# Fitting an antibody to a pyridoxamine 5'-phosphate oxidase N-terminal domain protein

The chemical problem at this site is that exposed aromatic and aliphatic side chains sit close to acidic ones. A binder has to cover the greasy patches without stranding a carboxylate. The target is a pyridoxamine 5'-phosphate oxidase N-terminal domain-containing protein from Chloroflexota, and the binder is an antibody Fv. Every structure and binding effect here is computed by a prediction model, not measured.

Target sequence: MQMNPLPKEKLKDINDFLQQPLIARMATADMNGQPHVVPVWFGWDGETLWISSYSNTRKVIELEKNPKISVVIDEAKDNGENKGVIFEGVVELIREPRSFLHDQFVWIYTRYLGSDGILAAEPQSWIEDPHNLLIKLIPAKVISLYF

Starting design: VH: QVQLQESGAELVRPGASVKLSCKASGYSFTYSLMNWVKQRPGQGLEWIGNIYPESDKTNYNQKFKDKATLTVDKSSNTAYIQLSSPTSEDSAVYYCTRRGPQESYWGQGTTLTVSA VL: DIQLTQSPALMSASPGEKVTMTCSASSSVSLMYWYQQKPRSSPKPWIYLASNLQSGVPARFSGSGSGTSYSLTISSMEAEDAATYYCQQYSSDSVTFGGGTKLELK

Structure prediction before any mutation:
Amino acid sequence: MQMNPLPKEKLKDINDFLQQPLIARMATADMNGQPHVVPVWFGWDGETLWISSYSNTRKVIELEKNPKISVVIDEAKDNGENKGVIFEGVVELIREPRSFLHDQFVWIYTRYLGSDGILAAEPQSWIEDPHNLLIKLIPAKVISLYF
Amino acid sequence: QVQLQESGAELVRPGASVKLSCKASGYSFTYSLMNWVKQRPGQGLEWIGNIYPESDKTNYNQKFKDKATLTVDKSSNTAYIQLSSPTSEDSAVYYCTRRGPQESYWGQGTTLTVSA
Amino acid sequence: DIQLTQSPALMSASPGEKVTMTCSASSSVSLMYWYQQKPRSSPKPWIYLASNLQSGVPARFSGSGSGTSYSLTISSMEAEDAATYYCQQYSSDSVTFGGGTKLELK
């Protein structure tokens, strides 16, 4: 299924916005419908939203049974017009191959830590952790705010 | 959720070796560094060192290299700090702490008192 | 080893005042963190990666800086903000804390 197309005039601005290392808030729900929302790190390649997470967390346990999510990425400004993007869709959990996960973790974490910061021992340990996985979202719906 | 449960307060005589523990749950203990931090009464925070449980590799603040020994037991998800030949200078609160990508978790702290 | 110098060591602010405290590094750092600590409590993570608020931290707090110069700002002081604030840098083989800034309610 093709992603809901973004308007041409907004597409560049939205892609530029998502290159900033903003904190995403990802909502999951258990099988009873109880929502859970947590901060996550992401990478956006223009088509797919990639999120890193550990397999032994509530968000991943919920996604294994209910793969529907909502993700908001927004800015905090004092001017009252906070740009934001909401993604909705069904995710896929990517646990292999390790070389692909490694490259994606390096990409995602470098967005937040920088090329020097990622060399520190703790980020290196996160990259190598076999419990670390990727949440893959090709959005079914994209909602833009203040673009 | 992530929890770091430290052992209870200790009162020891000078020179009597002591071993404090930090039991972890809710995260990947084997693949996350565990840090230890000291705080003397009314003073700031001092990093003692860390240990990577997967390999047992340790890094120490040079000040503590001959004082502290960091170990882990992976089967029980527990980190330890052993203090050799304690003196009154070792009386402090000892914290275990772990950092994930967005969040940092601290134990509640263990008060060690080295009596006269 | 990287030295972190916090300024001022002690400050006071009345409710509603803007508060700014600084953390200066002896050489460039890229992983900077802030902690809030109240008496008889463990340090609480407050700001991560210089500018991101930990969950539950009030929006009146902000962090900024890069390289050797970092700051923590409270846009409008509240009584509950009285505490000691520590900066921390993290590198591949060492961790350093600043000496702390004690913020008192005036």

Numbering runs sequentially along each chain, without an antibody numbering scheme. Each mutant is built on the working design, meaning the best one so far.

## CDR-H1 and the light-chain framework

After heavy-chain Y31R, the predicted interface is much less stable. Y31 rests against target D129 and P130, and its backbone hydrogen bonds to target S125. The mutant cannot be placed with confidence. Arginine looks tempting beside an aspartate, but it probably cannot replace a flat ring against proline.

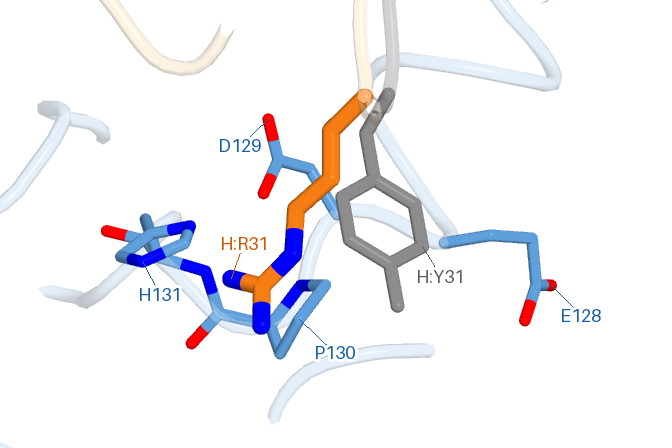
Heavy-chain Y31R, overlaid on the earlier pose near target E128, D129, P130 and H131, with the old side chain gray, the new one orange and the target blue. In every panel, a dashed line is a polar contact in that particular model; the description keeps to bonds found in a majority of the models.

In simulations, the heavy-chain Y27E mutant is predicted to bind far less favorably than the working design. Y27 only grazes target N56, so direct contacts don't explain why no reliable pose emerges. This position often supports the fold of CDR-H1, which a charge might disturb.

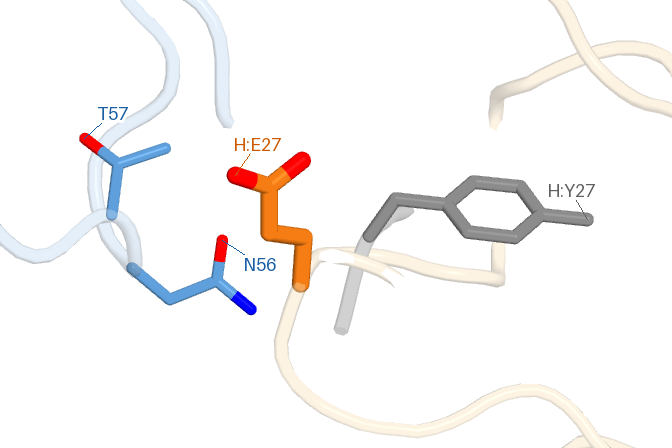
Heavy-chain Y27E near target N56 and T57.

Given light-chain Y48R, the mutant is expected to fall well short of the working design. This framework tyrosine lies against target I23, whereas the arginine version has no dependable pose. A charged group is likely a poor partner for isoleucine's hydrocarbon surface.

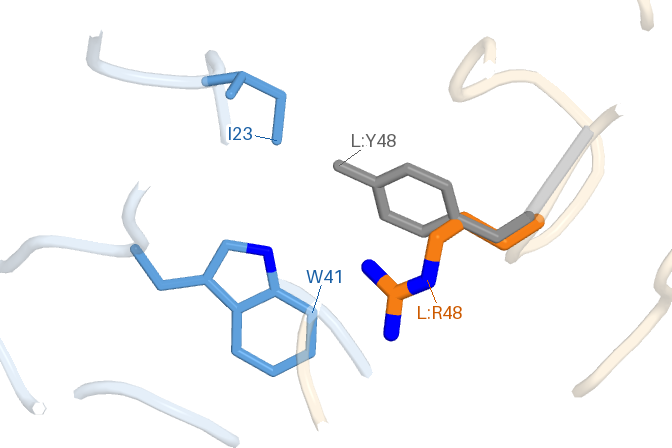
Light-chain Y48R, overlaid on the earlier pose near target I23 and W41.

## Facing the target's helix and adjoining loop

Modeling suggests that heavy-chain L33P costs a great deal of affinity. L33 sits against the target's helical A121 and E122, and with proline the placement becomes uncertain. Proline removes a backbone NH and restricts the chain, so it may distort the base of CDR-H1.

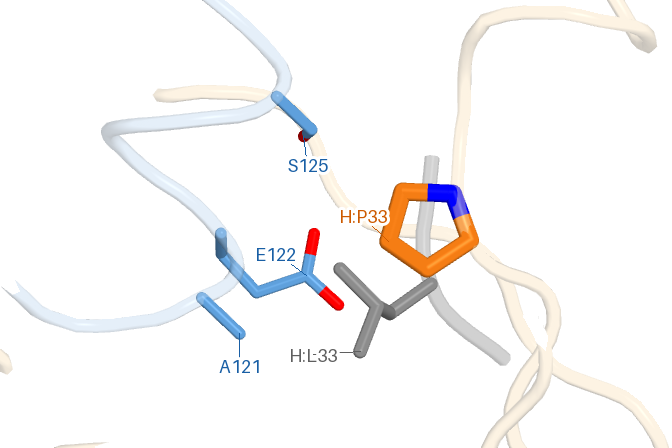
Heavy-chain L33P near target A121, E122 and S125.

If you make heavy-chain L33V instead, predicted binding goes up. Valine still touches target A121 and E122, while the surroundings shift. Heavy-chain Y31 and Y52 reach target E128, with Y52 hydrogen bonding to it. Meanwhile, heavy-chain S28 loses its hydrogen bond to target H131, and light-chain L49 leaves target Y112. Valine may let the loops settle differently while keeping the nonpolar contact. L33V joins the working design.

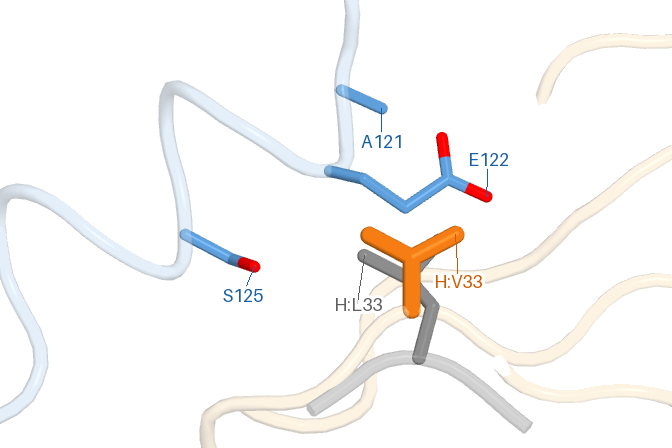
Heavy-chain L33V near target A121, E122 and S125.

With heavy-chain S28T, the modeled interface is far less stable. In the valine design, S28 only brushes target D129 and H131, yet the threonine mutant has no trustworthy pose. The hydroxyl survives, so the extra methyl may be awkward, but such light contacts don't account for the size of the drop.

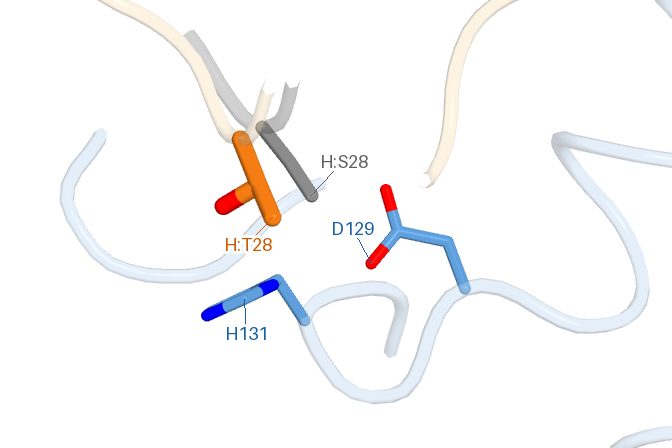
Heavy-chain S28T, overlaid on the earlier pose near target D129 and H131.

The heavy-chain V33A mutant is computed to bind much less favorably than the working design. Valine covers target A121 and E122, whereas alanine yields no convincing complex. A lone methyl probably fills too little of the space, so valine's advantage over leucine is not simply that smaller is better.

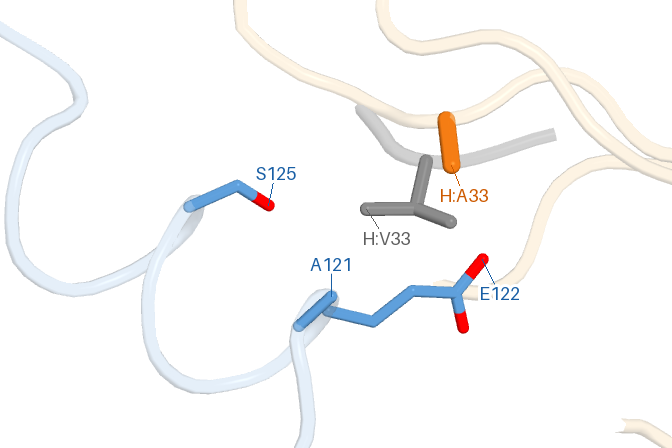
Heavy-chain V33A near target A121, E122 and S125.

## CDR-H3 and CDR-L3

With heavy-chain Q102M, the mutant is expected to surpass the working design. Glutamine lies across target P39, V40 and W41. Methionine keeps all three and also reaches target I23. This patch is largely nonpolar, so a similarly long, flexible side chain without the polar amide likely suits it better. Q102M is carried forward alongside L33V.

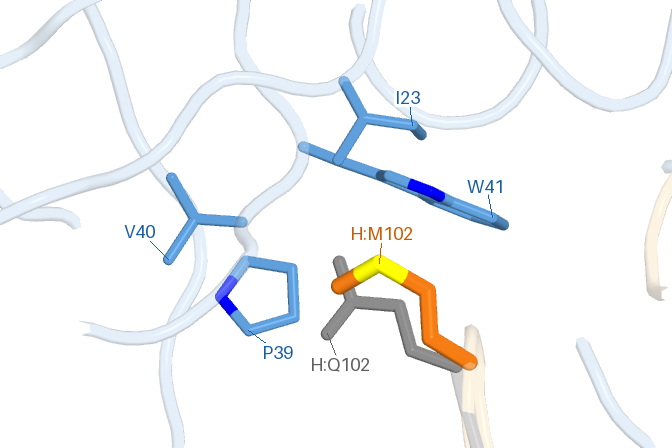
Heavy-chain Q102M near target I23, P39, V40 and W41.

Modeling indicates a large loss of affinity upon heavy-chain M102P. Proline keeps target P39 and W41 but gives up I23 and V40. Being nonpolar is apparently not enough: the ring has little reach and may also reshape CDR-H3.

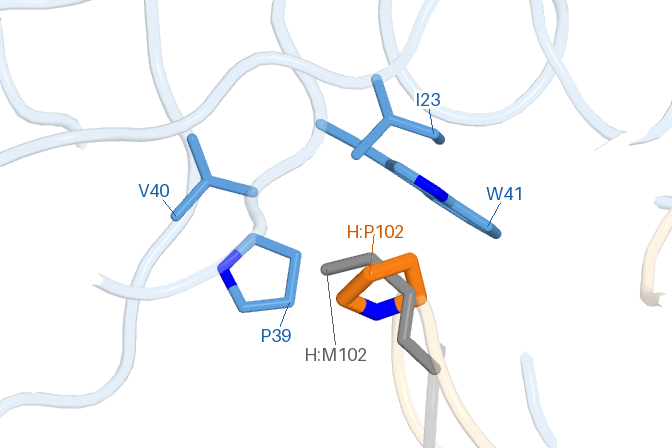
Heavy-chain M102P near target I23, P39, V40 and W41.

Make heavy-chain R99P, and predicted binding drops sharply. R99 hydrogen bonds through its backbone to target W126, and the mutant finds no well-defined pose. Proline constrains that backbone and also removes a positive charge near target E122, so either could contribute.

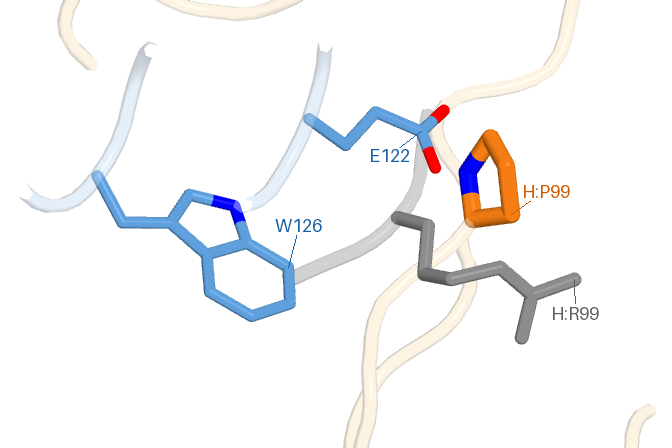
Heavy-chain R99P, overlaid on the earlier pose near target E122 and W126.

After light-chain S91R, the computed interface is about as stable as before. Serine just skims target A120, and arginine makes no lasting contact, even with acidic target D116 in the vicinity. It probably stays out in solvent. The working design keeps S91.

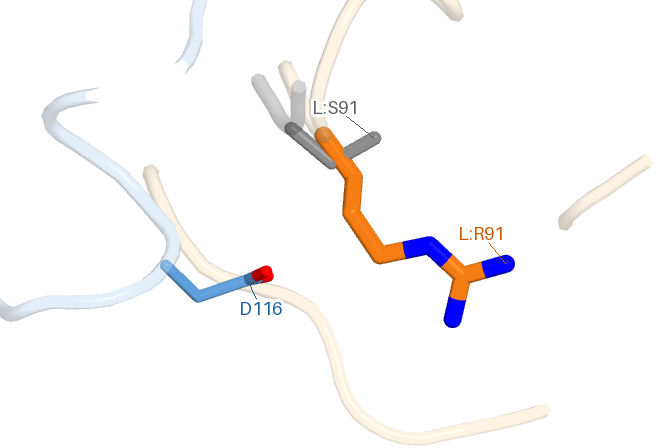
Light-chain S91R near target D116.

## Heavy-chain packing across the site

In simulations, the heavy-chain V33F mutant is predicted to bind more favorably than the working design. Phenylalanine retains target A121 and E122 and extends to S125. Light-chain Y90 gains a hydrogen bond to the backbone of target A121. Heavy-chain Y31 picks up target H131, but loses its contact with E128 and its backbone hydrogen bond to S125. Heavy-chain Y52 also loses its hydrogen bond to target E128.

Broader coverage of the helix plausibly outweighs those losses. Since valine beats leucine and phenylalanine beats valine, shape seems to matter as well as volume. F33 enters the working design.

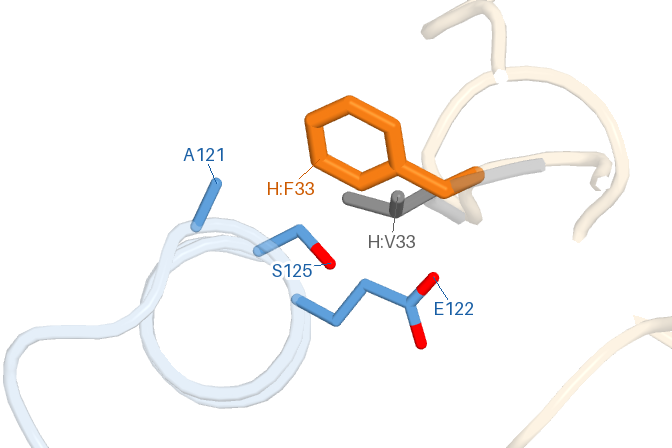
Heavy-chain V33F near target A121, E122 and S125.

Given heavy-chain M102W, binding is expected to fall far below that of the working design. Methionine at this stage touches target P39, V40 and W41, while tryptophan touches only W41. The rigid indole presumably cannot follow the surface as a flexible chain does, so the bigger residue covers less of it.

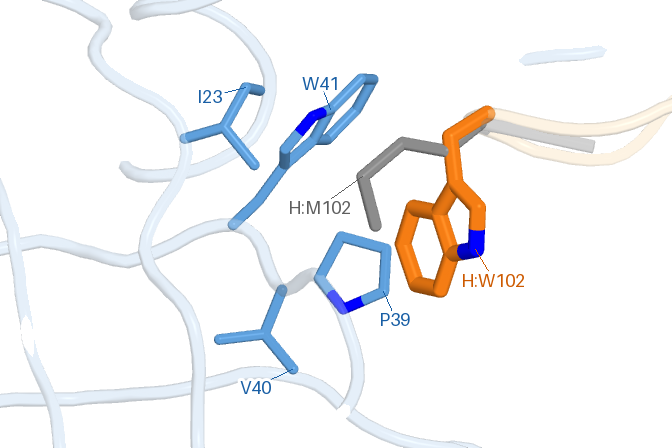
Heavy-chain M102W near target I23, P39, V40 and W41.

Modeling suggests that heavy-chain Y31S sacrifices much of the affinity. Tyrosine spans target D129, P130 and H131, but serine reaches only D129. Light-chain Y90 also loses its hydrogen bond to the target A121 backbone. Together with the arginine mutant, this points to a role for the ring itself.

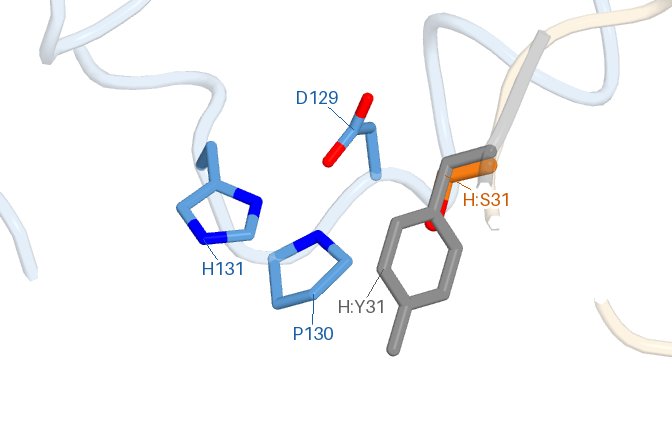
Heavy-chain Y31S near target D129, P130 and H131.

## What the target wants

The best design carries heavy-chain L33F, reached by way of valine, and heavy-chain Q102M. It is predicted to bind far better than the start, through a confidently modeled interface.

Final design: VH: QVQLQESGAELVRPGASVKLSCKASGYSFTYSFMNWVKQRPGQGLEWIGNIYPESDKTNYNQKFKDKATLTVDKSSNTAYIQLSSPTSEDSAVYYCTRRGPMESYWGQGTTLTVSA VL: DIQLTQSPALMSASPGEKVTMTCSASSSVSLMYWYQQKPRSSPKPWIYLASNLQSGVPARFSGSGSGTSYSLTISSMEAEDAATYYCQQYSSDSVTFGGGTKLELK

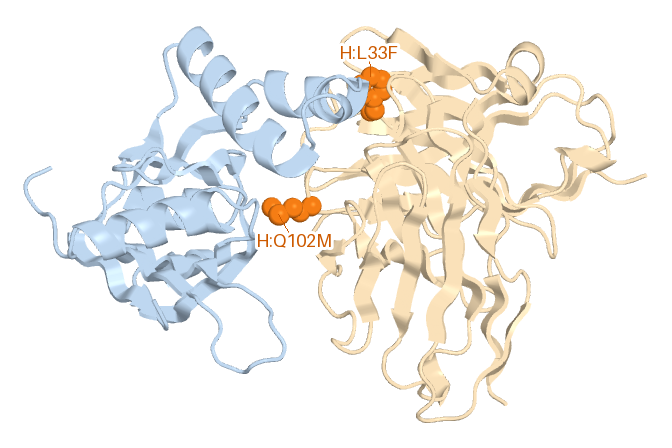
The whole final complex, with the target pale blue, the binder pale orange and side chains that differ from the start as orange spheres.

The predictions favor nonpolar side chains shaped to each patch. Heavy-chain 33 does best with phenylalanine against target A121, E122 and S125. Heavy-chain 102 prefers flexible methionine across target P39, V40 and W41, and heavy-chain 31 prefers tyrosine along target D129, P130 and H131.

Polar partners complete the modeled interface. Target E122 forms a salt bridge with heavy-chain R99 and hydrogen bonds with heavy-chain N35 and, through its backbone, light-chain Y90. Heavy-chain S28 hydrogen bonds to target D129 and H131. Heavy-chain P101 and light-chain L31 and L49 add packing, although they, like N35 and Y90, go untested.

The predictions argue against proline at heavy-chain 33, 99 or 102, and against replacing heavy-chain Y27, Y31 or light-chain Y48 with the charged residues tried. On the heavy chain, they also disfavor shrinking 31 to serine or 33 to alanine, and enlarging 28 to threonine or 102 to tryptophan. Arginine at light-chain 91 offers no predicted benefit, so a nearby acid alone is a weak reason to add positive charge.